The difficulty with this site is that it offers two kinds of surface side by side. One part is crowded with arginines and calls for negative charge, while next to it lie a greasy patch and some acidic residues that call for something quite different. A small helical binder has to satisfy all of these from a few turns of helix. The target is an NlpC/P60 domain-containing protein from Burkholderiales; domains of this family are commonly enzymes that cut bacterial cell-wall peptides. Both the complexes and the outcomes described here are computed from models, not measured at the bench.

Target sequence: MNATDANRYIGLPWRSGARGPDAFDCWGLLAWVQVHHFGVALPDLPSFLDDRRDLYQAMVETDRWRVVPTAFHGCGVLLRGGDRPHVGVYLEIDSGGVLHAQEGSGVVWTELRNLKRMGYPRASWYRL

Starting binder sequence: MSPDRERIIELYEALIEYLKSLGFDEEDRREAEEYLDYLIEKHPDDPEKIRDRFLRLLEILRN

Co-folded model of the target and the binder:
């Protein structure tokens, strides 16, 4: 997955429960990118992910989230320290960053060095 | 009180004690405790599932 691929997602709308291709929530974008660009299929979860507990429930139920000490291209990301936990995918594009679908903003690219300033002071990396 | 409910109370206390031993910061500890309450609400008759799901979350959140 390269910058041209990532750019095609940026600006797509966020919608609760959306799993693509025209709109995503945070889990939907991650699952879409994993299967279409990295060959990793996440199990389907019909759950509504607006509550922080629903997101944690989804991560627990899929049983695929294996914490790793260092980010790598295509790894899952859990962003904490804001209003609620949020997931995305890390991409080694330019200086590295997170592609994620954010309520109110849609699909955005947040550079790794800007995560704290953008409200995500705690990031964790996962092999899926 | 049913036997499963008494078991869940004992499990809750053990899991809270275990959580406190792991050195999470206060915000992460509160989130984990909130999730434990959620599990008890969802699975009031299944202490094994409550324990398994909670321990999986702690693995996901650890530093």
């Amino acid at each position: 997955m390269n910058a041209t691929d990532a750019n095609r997602y940026i600006g797509l709308p966020w919608r609760s429960g959306a799993r693509g291709p025209d709109a995503f929530d945070c889990w939907g974008l991650l699952a879409w990118v994993q299967v279409h660009h990295f060959g990793v299929a996440l199990p389907d979860l019909p759950s509504f992910l607006d509550d922080r507990r629903d997101l944690y429930q989804a991560m627990v139920e899929t049983d695929r989230w294996r914490v790793v000490p260092t980010a790598f291209h295509g790894c899952g990301v859990l962003l904490r320290g804001g209003d609620r936990p949020h997931v995305g995918v890390y991409l080694e594009i330019d200086s590295g960053g997170v592609l994620h679908a954010q309520e109110g903003s849609g699909v955005v690219w947040t550079e790794l060095r800007n995560l704290k300033r953008m409200g995500y002071p705690r990031a964790s990396w996962y092999r899926l | 009180m049913s036997p499963d409910r008494e078991r869940i109370i004992e499990l809750y206390e053990a899991l809270i004690e275990y959580l406190k031993s792991l050195g999470f910061d206060e915000e992460d500890r509160r989130e984990a405790e909130e999730y434990l309450d959620y599990l008890i609400e969802k699975h009031p008759d299944d202490p094994e599932k409550i324990r398994d799901r909670f321990l999986r979350l702690l693995e996901i959140l650890r530093n």

On the target, R52, R53, R80 and R122 supply positive charge, D54, E61 and D63 supply negative charge, and Y56, M59, V60, W65 and Y126 supply most of the nonpolar surface. The binder meets them mainly with its second and third helices. In the starting model, binder acids D25, D28, E31 and E34 pair with target arginines, while binder L57, I60 and L61 cover the nonpolar part.

The first round makes the substitution R62E, in the loop at the binder's C-terminal end. For this binder, R62E is predicted to be binding-neutral, so the parent sequence stays as it is. Both the old arginine and the new glutamate only graze target V67. Reversing a charge probably matters little here because the side chain has no firm partner.

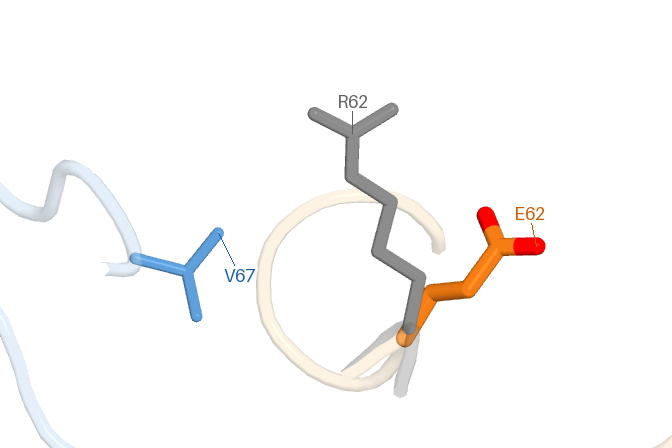
R62E on the binder, with target V67; the old side chain is gray, the new one orange and the target blue. Here and below, any dashes link polar atoms that lie close in one sampled model; the text counts only contacts that most of the models share.

The next round tests R53Y, on the binder's third helix. R53Y likely favors complex formation, by a plain margin in the predictions, and is carried forward. The arginine lies on target V60 and pairs with target E61. The tyrosine gives up that salt bridge but contacts Q57, V60 and E61. A plausible reason is that an aromatic ring suits this mixed surface better than a charge does.

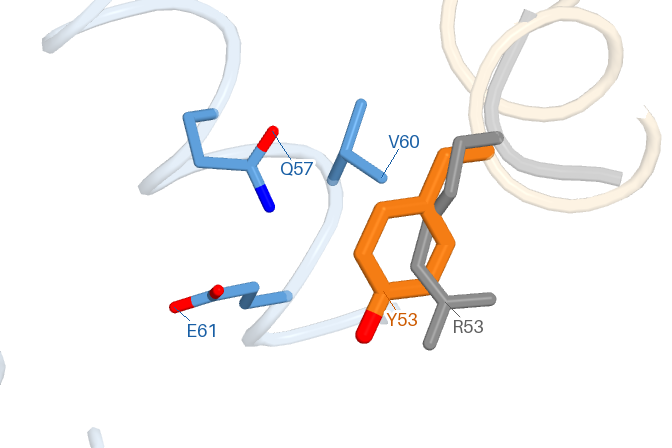
R53Y on the binder, with target Q57, V60 and E61.

Three substitutions come together next: D25E and D28R near the start of helix 2, and I60L on helix 3. The binder bearing them is predicted to stick to the target far worse than the parent sequence, and they are dropped. In the parent, D25 pairs with target R122, D28 pairs with R80 and R122, and I60 sits among M59, V60, W65 and Y126. The new side chains are not placed reliably, so their contacts can't be compared. D28R does set a positive charge toward two arginines, a likely source of repulsion, but the round can't separate its effect from the others.

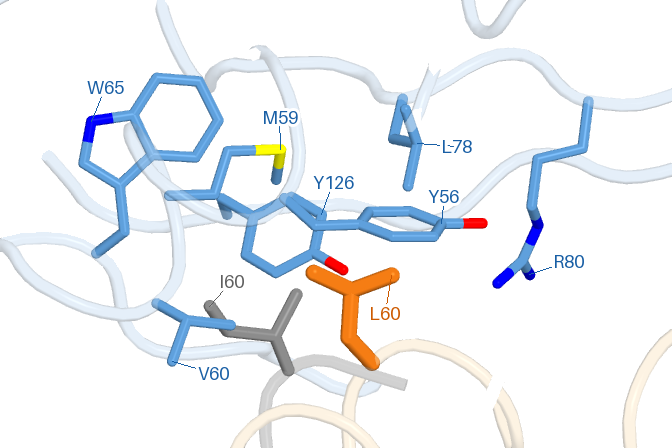
I60L on the binder, with target Y56, M59, V60, W65, L78, R80 and Y126.

R56W changes a helix 3 residue. Upon R56W, the complex with the target is predicted to form far less readily, and the parent is kept. R56 pairs with target D63, and its side chain also hydrogen-bonds to the backbone of V60. The model gives no dependable position for the tryptophan. Tryptophan carries no charge to pair with D63, which may be much of the problem.

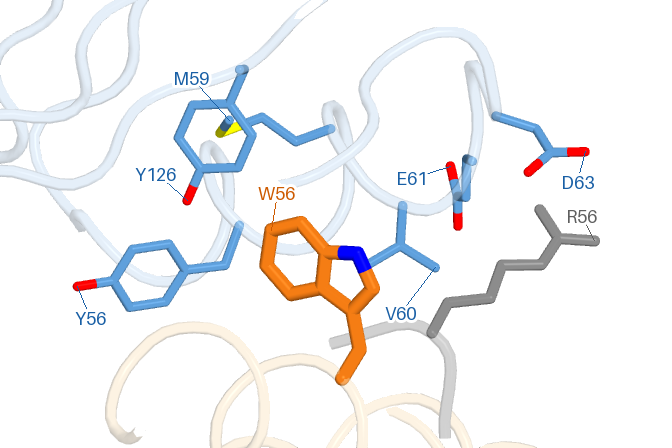
R56W on the binder, with target Y56, M59, V60, E61, D63 and Y126.

E34D shortens an acid in the middle of helix 2. For this binder, E34D is predicted to help binding, plainly though not dramatically, and it joins the parent sequence. The glutamate pairs with target R52 alone. The aspartate pairs with both R52 and R53, rests against R53, and its own backbone hydrogen-bonds to R53. The negative charge is unchanged, so the gain probably comes from the shorter side chain engaging both arginines.

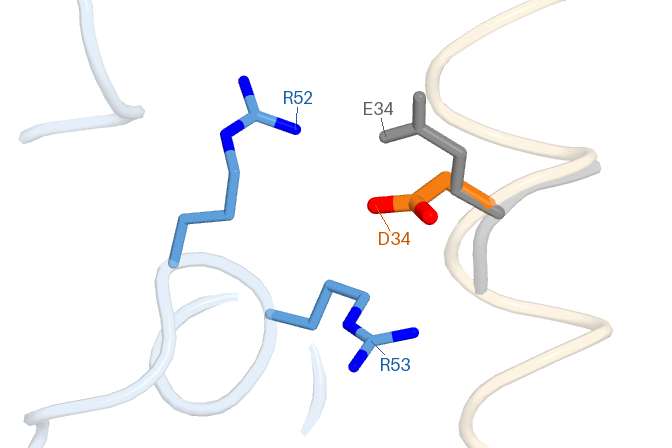
E34D on the binder, with target R52 and R53.

The following round combines D28E, D34N and I60M. Together they likely disfavor complex formation, with a large predicted drop, and none is kept. D28 and D34 are both paired with arginines in the parent, and I60 lies in the nonpolar patch, where its backbone also hydrogen-bonds to Y126. None of the replacements has a trustworthy position in the model. D34N removes a charge that faces two arginines, which may contribute, but the share of each substitution is unknown.

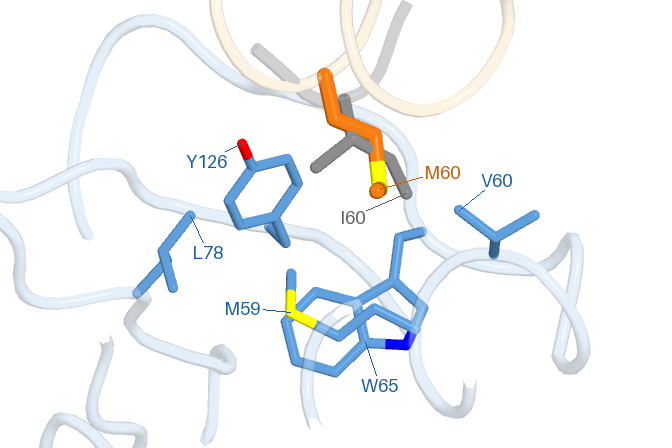
I60M on the binder, with target M59, V60, W65, L78 and Y126.

Y53K returns a positive charge to position 53. The binder bearing Y53K is predicted to stick to the target far worse than the parent sequence, so Y53 stays. The lysine still touches target V60 and forms a salt bridge with E61, but it loses the tyrosine's contact with Q57. As with the original arginine, pairing with E61 does not seem to make up for the missing ring.

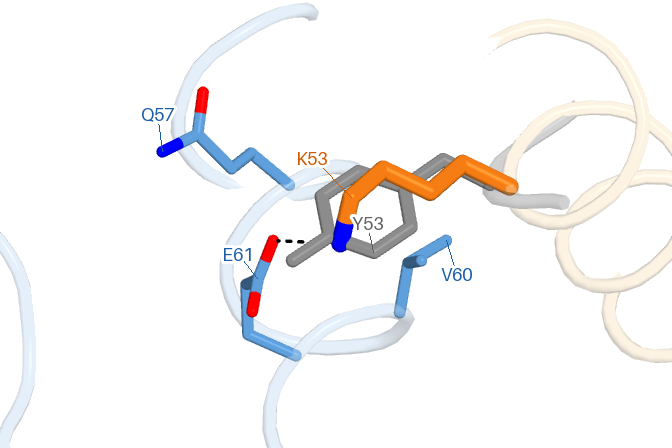
Y53K on the binder, with target Q57, V60 and E61.

D34N now appears alone. Upon D34N, the complex is predicted to form less readily, a plain loss, and the parent is unchanged. The aspartate's salt bridges to target R52 and R53 vanish, along with its backbone hydrogen bond, and the asparagine merely brushes R53. Asparagine is close to aspartate in size, so the missing charge is the likely reason.

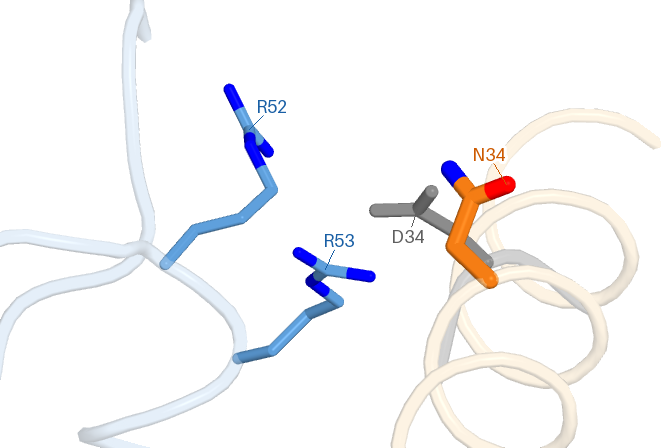
D34N on the binder, with target R52 and R53.

N63M alters the binder's last residue. For this binder, N63M is predicted to hinder binding, again by a plain margin, and it is not carried forward. The asparagine has only glancing contact with target V67 and S124, and the methionine has no lasting contact at all. Some packing by D34 and R56 is lost as well, but these small changes don't really explain the result.

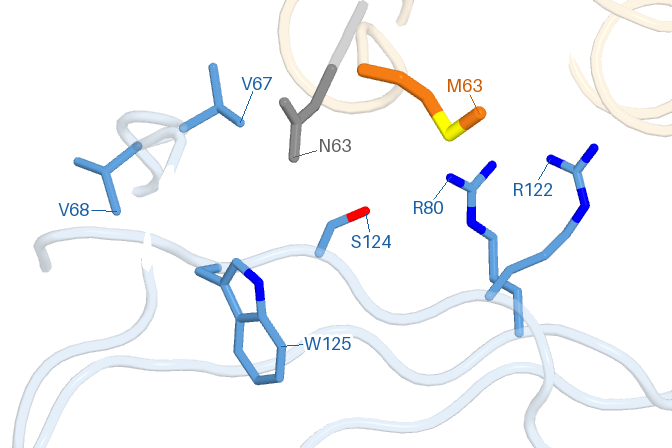
N63M on the binder, with target V67, V68, R80, R122, S124 and W125.

D25H, Y38H and R56Y are made together. This trio likely disfavors complex formation, strongly so in the predictions, and the parent stands. H25 loses the salt bridge to target R122. H38 still contacts D51 and R53 and hydrogen-bonds to D54, but no longer packs on Q57. Y56 rests on M59 and V60 without the arginine's salt bridge to D63. Two lost charge pairs offer a reasonable explanation, though the blame can't be divided.

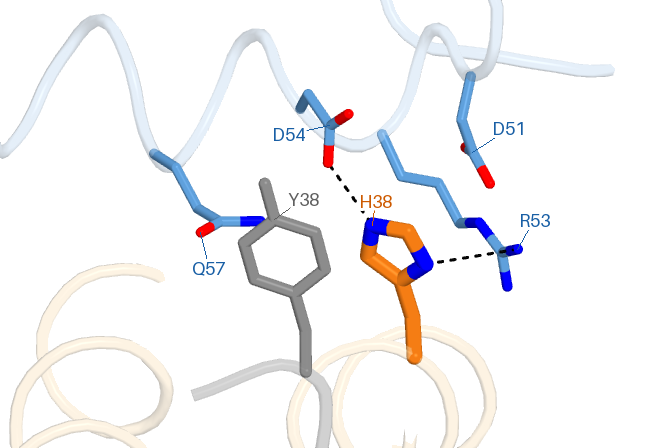
Y38H on the binder, with target D51, R53, D54 and Q57.

Another set of three follows: D34S, Y35W and Y53Q. The binder bearing them is predicted to stick to the target far worse than the parent sequence, and all three are dropped. S34 has no lasting contact where D34 held two arginines, and Q53 only skims V60. W35 keeps the nonpolar contacts with Y56 and V60 and adds R53, but loses the tyrosine's hydrogen bond to Q57. Losing the charge at 34 and the ring at 53 probably hurts, while the effect of W35 itself stays hidden.

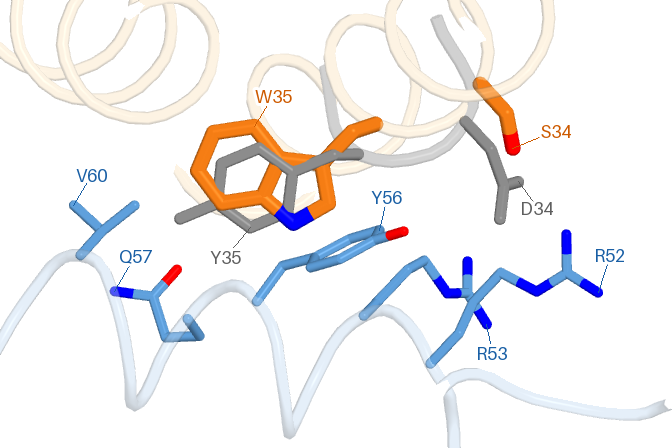
Y35W and D34S on the binder, with target R52, R53, Y56, Q57 and V60.

L61G strips the side chain from a residue near the end of helix 3. Upon L61G, the complex is predicted to form far less readily, and L61 is retained. The leucine lies against target Y56 and R80; the glycine reaches nothing. R56 also loses its hydrogen bond to the V60 backbone. The simplest inference is that the site misses the leucine's nonpolar bulk.

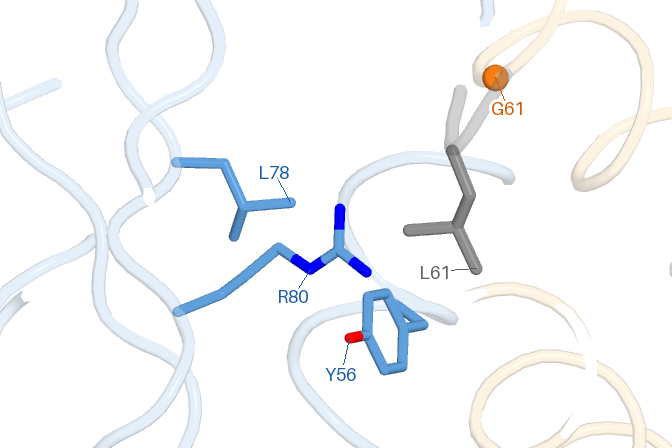
L61G on the binder, with target Y56, L78 and R80.

G23D, in the loop before helix 2, is combined with Y35F on helix 2 and L57F on helix 3. For this binder, the three together are predicted to help binding, a plain gain, and all enter the parent sequence. Residue 23 touches nothing before or after. F35 keeps its packing on target Y56, Q57 and V60 but gives up the hydrogen bond to Q57, which binder Y38 and H43 now make instead. F57 still packs on Y56 and V60. Two phenylalanines plausibly suit this nonpolar surface, but no round isolates any of the three.

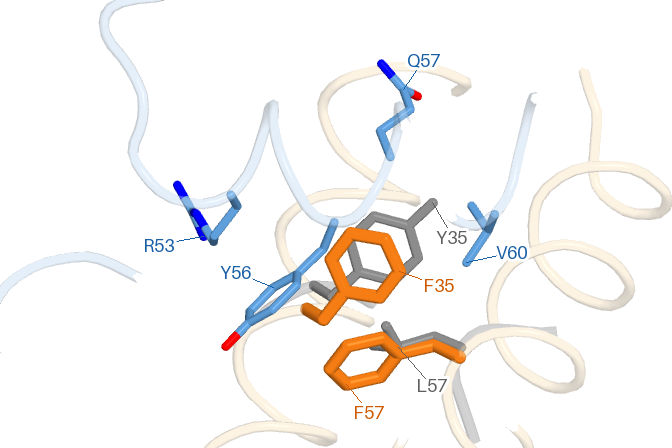
Y35F and L57F on the binder, with target R53, Y56, Q57 and V60.

E59A is a change on the outer side of helix 3. E59A likely leaves complex formation unaffected, according to the predictions, and the parent keeps its glutamate. Both side chains scarcely reach target V67, so there is little contact to lose.

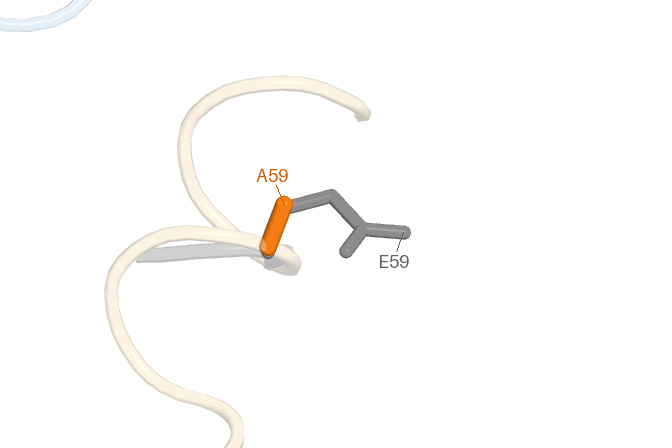
E59A on the binder; no target residue is close enough to be drawn.

E59K tries the opposite charge at the same place. The binder bearing E59K is predicted to stick to the target as well as the parent sequence, which again remains unchanged. The lysine, too, has only marginal contact with V67, so charge probably counts for little at this position.

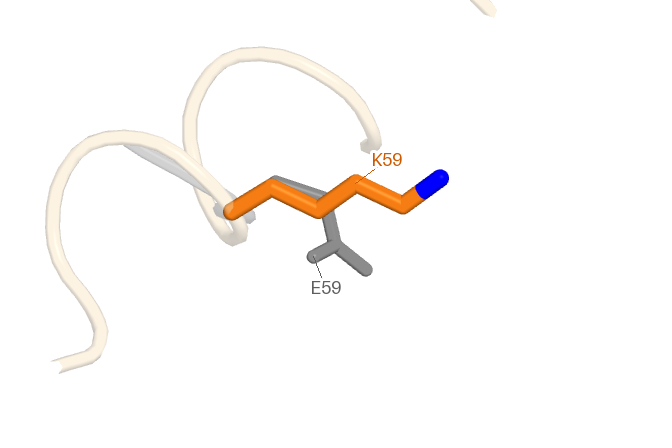
E59K on the binder; no target residue is close enough to be drawn.

Y38G removes a large side chain from the middle of helix 2. Upon Y38G, the complex is predicted to form far less readily, and Y38 stays. The tyrosine packs on target D51, R53, D54 and Q57 and hydrogen-bonds to D54 and Q57; the glycine barely meets R53. Contacts made by neighboring D34 and H43 weaken too. Losing both the ring and its polar group is the likely cause.

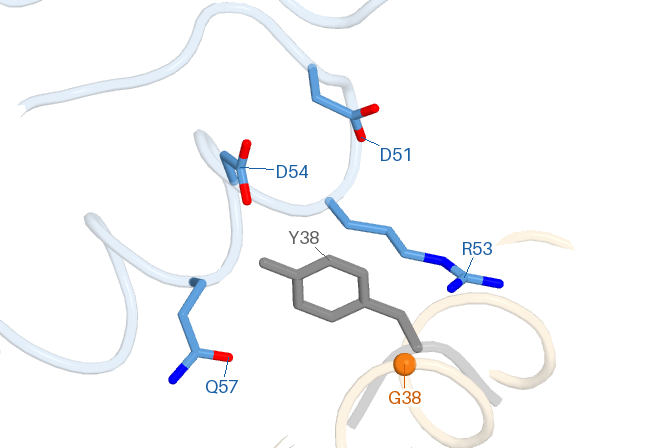
Y38G on the binder, with target D51, R53, D54 and Q57.

The overall best is therefore the parent sequence carrying G23D, E34D, Y35F, R53Y and L57F, predicted to bind far better than the starting design.

Final binder sequence: MSPDRERIIELYEALIEYLKSLDFDEEDRREAEDFLDYLIEKHPDDPEKIRDYFLRFLEILRN

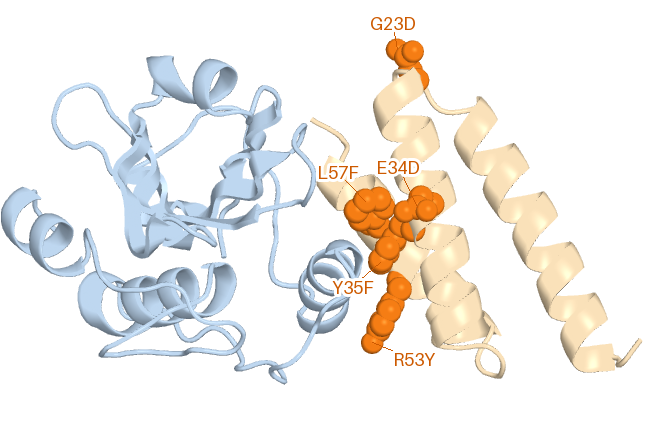
The whole final complex, with the target pale blue, the binder pale orange and the side chains that differ from the start shown as orange spheres.

What the predictions favor is a binder that matches each part of the surface in kind. Facing target R52 and R53, position 34 wants an acid, and aspartate does better than glutamate or uncharged asparagine. D25 and D28 pair with R80 and R122 and are best left alone, though they were changed only in groups. Position 38 wants tyrosine, and glycine there is costly. Position 53 also wants tyrosine, rather than a basic residue reaching for E61. Position 56 wants arginine, to answer D63. Along the nonpolar patch, L61 needs its bulk, I60 is worth keeping although its replacements were never tested alone, and phenylalanine at 35 and 57 is a good choice with the credit still shared. Positions 59 and 62 tolerate change, while N63 is better kept for reasons the contacts don't show. The things to avoid are removing charge opposite the arginines and trimming side chains that cover the patch.